Interviewer: One glutamate, just before the end of the target's tail, meets three antibody arginines at once. The target is methylated-DNA--protein-cysteine methyltransferase, and the binder is an antibody Fv, numbered sequentially along each chain.

The target: MNTQTEFSQEVLKLIKSIPRGKVITYGDIARLAGHPHGARGVGWLLHSCTKSHNLPWQRVLKSRGALSFPANSHHYLLQKELLEKEDIIIINGHVDLKKYSWDGEP

The starting design: VH: QVQLVQSGAEVKKPGASVKVSCKASGYSSAFISIHWVRQAPGQGLEWMGRINLQRGETKYAPRLQDRVTMTRDTSTSTVYMELSSLRSEDTAVYYCARLAYIEYDYWGQGTTVTVSS VL: DVVMTQSPLSLPVTLGQPASISCKSSQSRVRSNPPVVFNWFQQRPGQSPRRLIYEVRKDRSGVPDRFSGSGSGTDFTLKISRVEAEDVGVYYCMQRTPNQQTFGQGTRLEIK

How do they fit together?

Designer: That glutamate, target Glu105, pairs with heavy-chain Arg50 and Arg98 and light-chain Arg96. CDR-H3 also rests against the target helix bearing Glu10, Lys13 and Leu14. All structures and binding effects here are computed, not measured.

Interviewer: Take heavy-chain E57K + light-chain R60P. Glu57 grazes target Lys22, and Arg60 brushes target Glu10, Arg31, Ala33 and Gly34. Would this design bind more weakly or more strongly?

Designer: Far more weakly, the prediction says, with no reliable binding arrangement. Lysine may repel target Lys22, or proline may distort CDR-L2; the two cannot be separated.

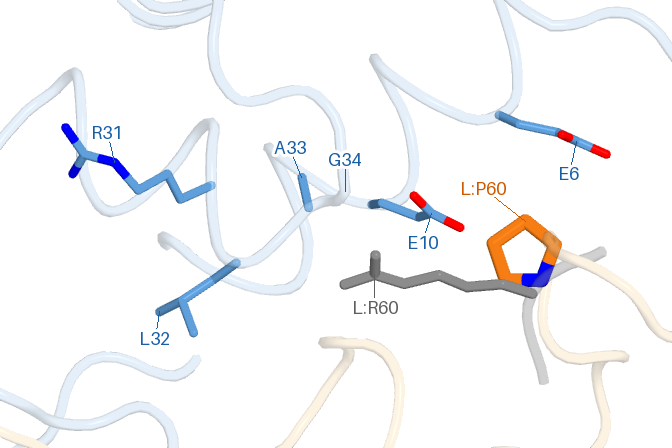
Light-chain R60P near target Glu10, Arg31 and Ala33, with the old side chain gray, the new one orange and target residues blue. Only one of the repeated predictions is pictured each time, with dashes for its possible hydrogen bonds; only those that persist from model to model count as bonds in the text.

Interviewer: Heavy-chain Ser33 hydrogen-bonds to target Asp103. Is S33K positive, negative or null for affinity?

Designer: Strongly negative, as modelled. No convincing complex forms, perhaps because lysine is too long, despite its complementary charge.

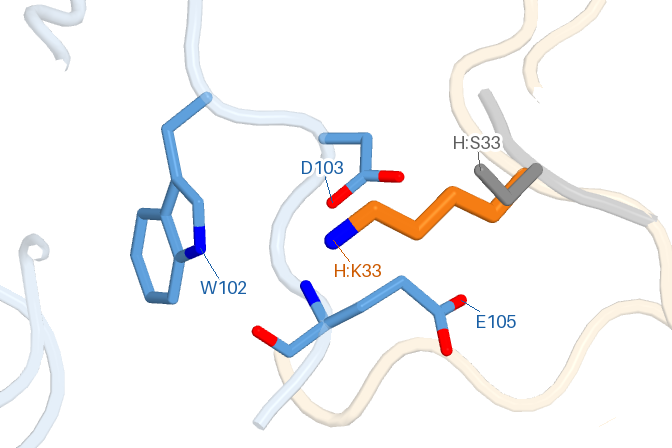
Heavy-chain S33K, overlaid on the earlier pose, near target Trp102, Asp103 and Glu105.

Interviewer: How does predicted affinity change with heavy-chain S33R, at that same contact?

Designer: It falls steeply, again without a dependable pose. Size seems to matter more than charge here.

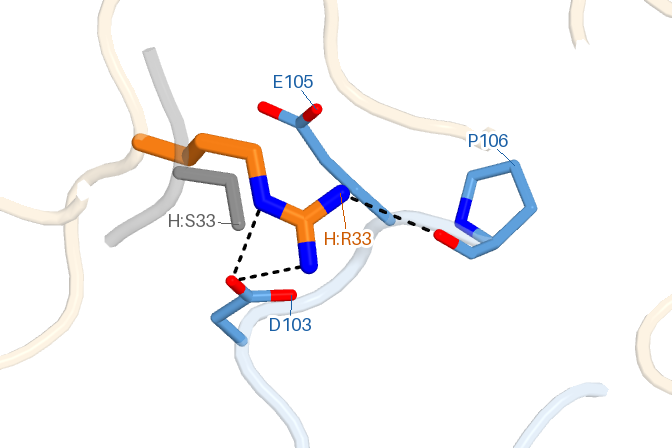
Heavy-chain S33R near target Asp103, Glu105 and Pro106.

Interviewer: Heavy-chain Phe31 rests on target Ser101, and light-chain Arg60 skims the surface around target Ala33. Is binding better after heavy-chain F31N + light-chain R60K?

Designer: Better, by prediction, and both carry forward. Asn31 hydrogen-bonds to target Ser101's side chain and backbone, and Lys60 to target Ala33's backbone. Heavy-chain Arg50 and Asn52 also gain bonds to the tail. These polar contacts may explain the gain, but neither substitution can be credited alone.

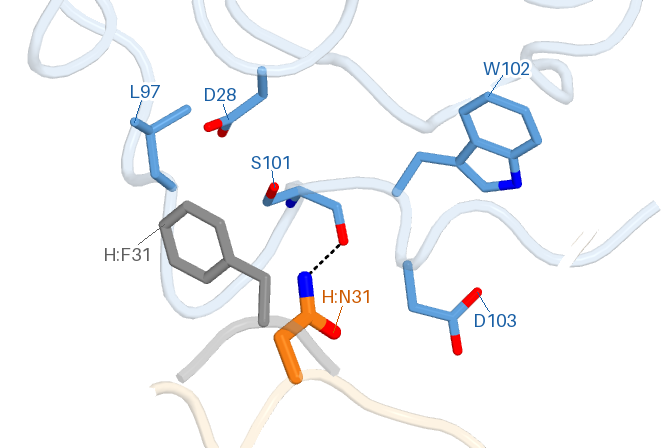
Heavy-chain F31N near target Ser101, Trp102 and Asp103.

Interviewer: Heavy-chain Arg50 now bonds to target Pro106's backbone. Does R50M make the binder stickier?

Designer: No, it is expected to be less sticky. Methionine touches target Glu105, but the Pro106 bond disappears, as does one from light-chain Gln101. The acidic tail probably prefers a positive hydrogen-bond donor.

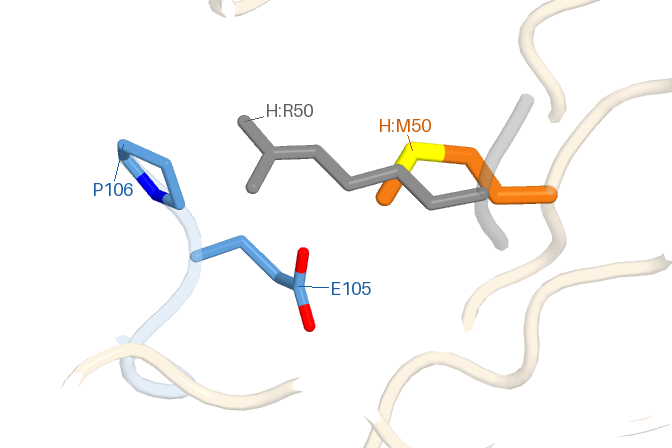
Heavy-chain R50M near target Glu105 and Pro106.

Interviewer: Heavy-chain Ile32 hardly reaches target Asp103. Heavy-chain Arg55 touches target Lys99 and bonds to target Ser101's backbone, though near the like charge of target Lys22. Weaker or stronger with I32N + R55D?

Designer: Much weaker in the prediction, with no settled pose. Aspartate removes the charge conflict but probably cannot replace arginine's reach and backbone bond. Asn32 may contribute too.

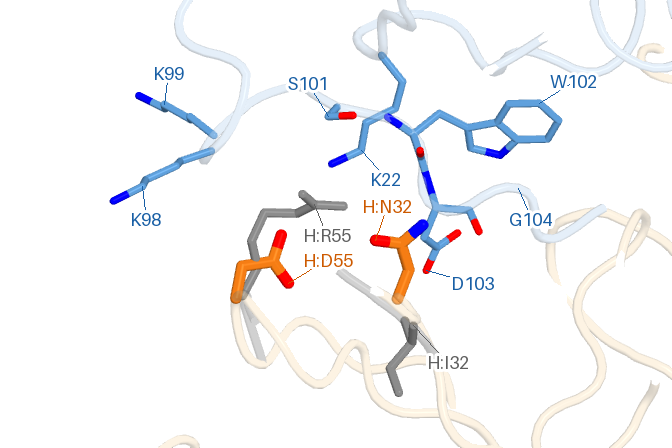
Heavy-chain I32N + R55D, overlaid on the earlier pose, near target Lys22, Lys99, Ser101 and Asp103.

Interviewer: Rate heavy-chain Q54Y + R55Y, which replaces that arginine and a glutamine bonded to target Lys98's backbone.

Designer: Negative for predicted affinity. Tyr54 finds no lasting contact. Tyr55 lies against target Leu97, Lys98 and Ser101 and bonds to Leu97's backbone. That apparently fails to repay the lost bonds, including heavy-chain Glu57's salt bridge to target Lys22.

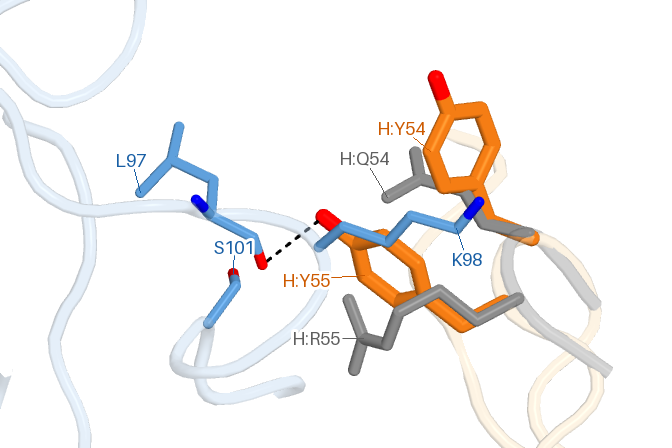
Heavy-chain Q54Y + R55Y near target Leu97, Lys98 and Ser101, with the earlier binder overlaid on the new pose.

Interviewer: Heavy-chain Ser33 still bonds to target Asp103 and touches target Glu105, which heavy-chain Leu99 only grazes. What does S33E + L99I do?

Designer: Predicted affinity drops sharply, and the binder's placement becomes uncertain. A longer, negative side chain beside two target acids is the likely problem, though Ile99 cannot be cleared.

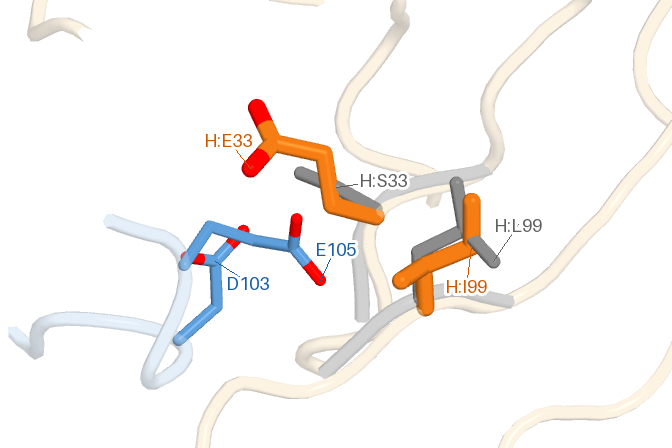
Heavy-chain S33E + L99I, overlaid on the earlier pose, near target Asp103 and Glu105.

Interviewer: Heavy-chain S33L + I102L changes that serine and an isoleucine nestled against target Glu10 and Leu14. Better, or not?

Designer: Not. Modelled binding is far worse, with no trustworthy pose. Leucine at 33 adds bulk and cannot hydrogen-bond, which may suffice; the effect of I102L alone is unknown.

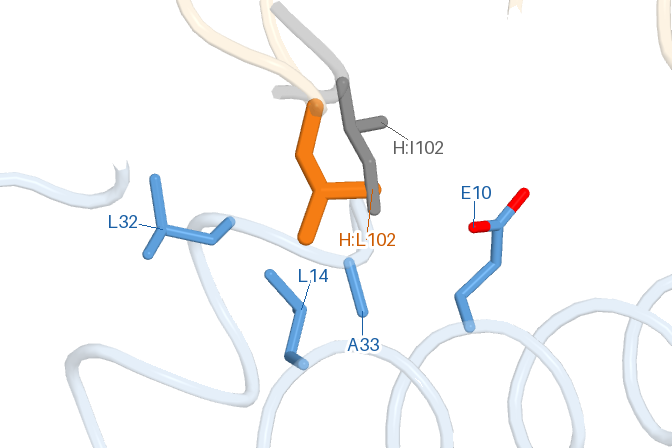
Heavy-chain I102L, overlaid on the earlier pose, near target Glu10, Leu14 and Leu32.

Interviewer: Is the binder stickier with heavy-chain I32N alone, given how little Ile32 touches target Asp103?

Designer: No, less sticky, as computed. Asparagine's contact is equally faint, but heavy-chain Arg98 loses its salt bridge to target Glu105, and contacts with target Pro106 thin out. Isoleucine may support the loop's shape.

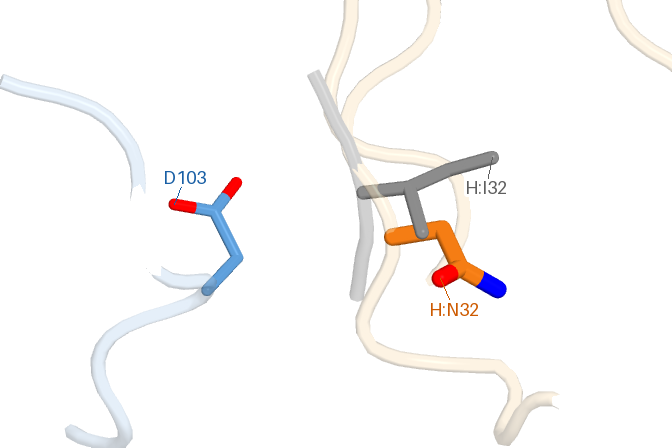
Heavy-chain I32N near target Asp103.

Interviewer: Heavy-chain R98G replaces the arginine making that salt bridge. Weaker or stronger?

Designer: Probably neither; predicted binding is roughly equal, and Arg98 stays. Glycine makes no stable contact, while heavy-chain His35 settles against target Glu105. That bridge seems dispensable, so its loss alone is unlikely to explain I32N.

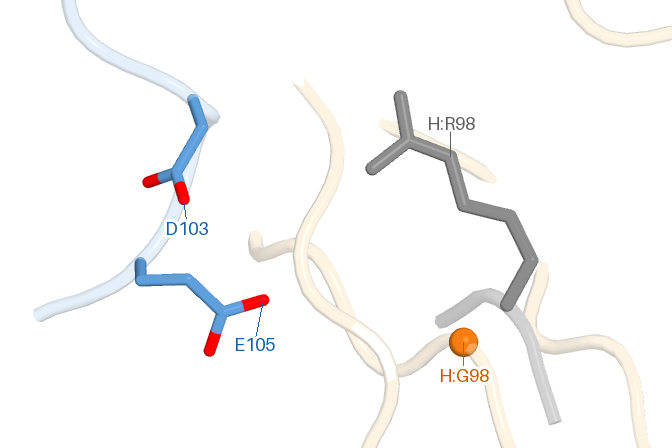
Heavy-chain R98G near target Asp103 and Glu105.

Interviewer: How do you rate heavy-chain R55Y alone, where arginine contacts target Lys99 and Ser101?

Designer: Negative, the model suggests. Tyrosine again covers target Leu97, Lys98 and Ser101, but Ser101's backbone loses its bonds to heavy-chain positions 55 and 31. Ring packing seems a poor exchange for them.

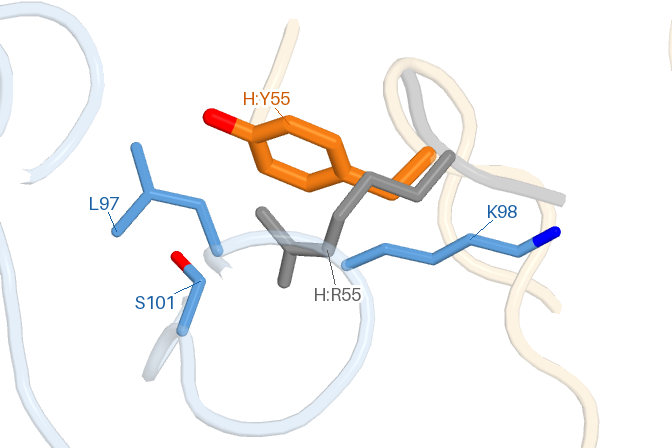
Heavy-chain R55Y near target Leu97, Lys98 and Ser101, with the earlier binder overlaid on the new pose.

Interviewer: Heavy-chain Glu103 just brushes target Leu32. What happens with E103R?

Designer: Predicted affinity rises, and the substitution joins the best design so far. Arginine forms a salt bridge with target Glu10, bonds to target Ala33's backbone and lies along Ala33 and Gly34. Reversing the charge probably suits this acidic stretch of helix.

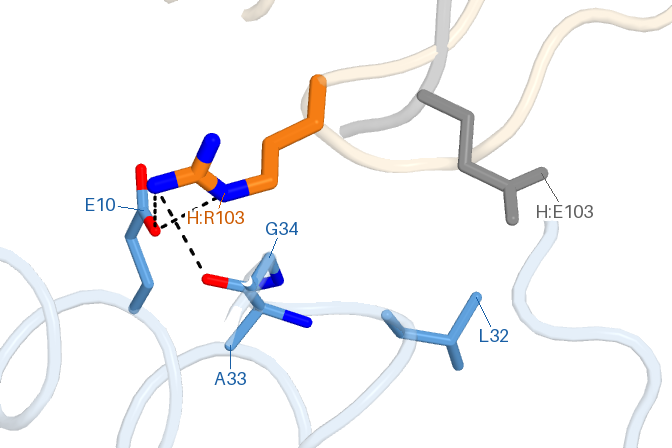
Heavy-chain E103R near target Glu10, Leu32, Ala33 and Gly34.

Interviewer: Heavy-chain His35 hydrogen-bonds to target Glu105, and heavy-chain Arg55 still holds target Ser101's backbone. Is binding better after H35Y + R55E?

Designer: No, it is predicted to be far worse, without a credible pose. Tyrosine may crowd the tail, and glutamate cannot donate arginine's bond. Either could be responsible.

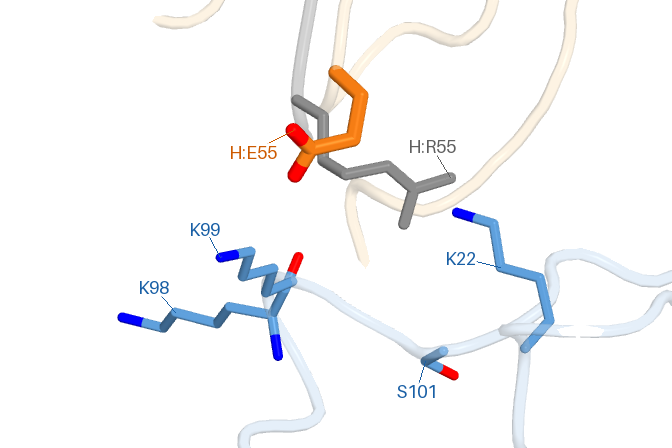
Heavy-chain R55E near target Lys22, Lys98, Lys99 and Ser101.

Interviewer: Heavy-chain Asn31 bonds to target Ser101 and Trp102. Heavy-chain Tyr101 touches target Lys13, Leu14 and Pro106 and bonds to target Ser17. Does N31F + Y101L make the binder stickier?

Designer: Yes, much stickier in the prediction, and both are kept. The restored Phe31 lies against target Leu97, Lys98 and Ser101. Leu101 gives up target Ser17 and reaches target Trp102, keeping the other contacts and a backbone bond to target Gly104. Heavy-chain Arg55 gains bonds to the backbone of target Lys98 and Lys99. Closer nonpolar packing may be the reason, but neither substitution is isolated.

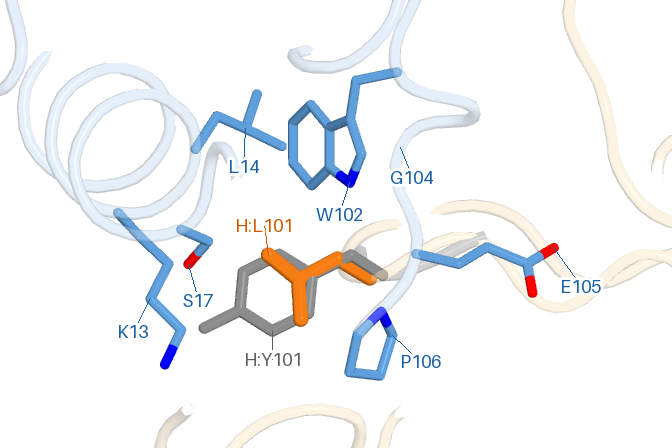
Heavy-chain Y101L near target Lys13, Leu14, Ser17, Trp102 and Pro106.

Interviewer: Which design ranks highest overall?

Designer: That one, predicted to bind far better than the start. It differs by heavy-chain Y101L + E103R and light-chain R60K.

Its sequence: VH: QVQLVQSGAEVKKPGASVKVSCKASGYSSAFISIHWVRQAPGQGLEWMGRINLQRGETKYAPRLQDRVTMTRDTSTSTVYMELSSLRSEDTAVYYCARLALIRYDYWGQGTTVTVSS VL: DVVMTQSPLSLPVTLGQPASISCKSSQSRVRSNPPVVFNWFQQRPGQSPRRLIYEVRKDKSGVPDRFSGSGSGTDFTLKISRVEAEDVGVYYCMQRTPNQQTFGQGTRLEIK

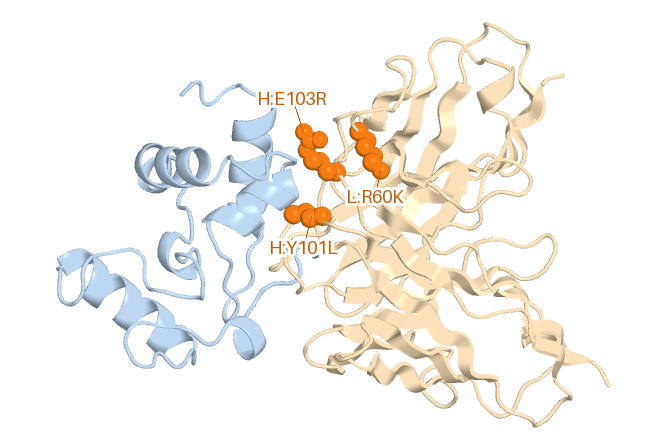
The final complex, with the target pale blue, the binder pale orange and side chains differing from the start as orange spheres.

Interviewer: So what does this target want from a binder?

Designer: The predictions favor hydrogen-bond donors and positive charge around its acidic tail: small heavy-chain Ser33 at target Asp103, and heavy-chain His35 and Arg50 at target Glu105. Light-chain Arg96 joins them but is never varied, while heavy-chain Arg98 appears replaceable.

Against the helix, they favor aliphatic side chains at heavy-chain 101 and 102, with arginine at heavy-chain 103 facing target Glu6 and Glu10. Along target Lys98 to Ser101, they favor heavy-chain Arg55 bonding to the backbone. Both asparagine and phenylalanine at heavy-chain 31 appear in improved designs, so that choice may depend on context.

They disfavor larger residues at heavy-chain 33, whatever the charge, along with heavy-chain Asn32, Met50 and Tyr55. Acids at heavy-chain 55 also look risky, although they appear only in paired substitutions.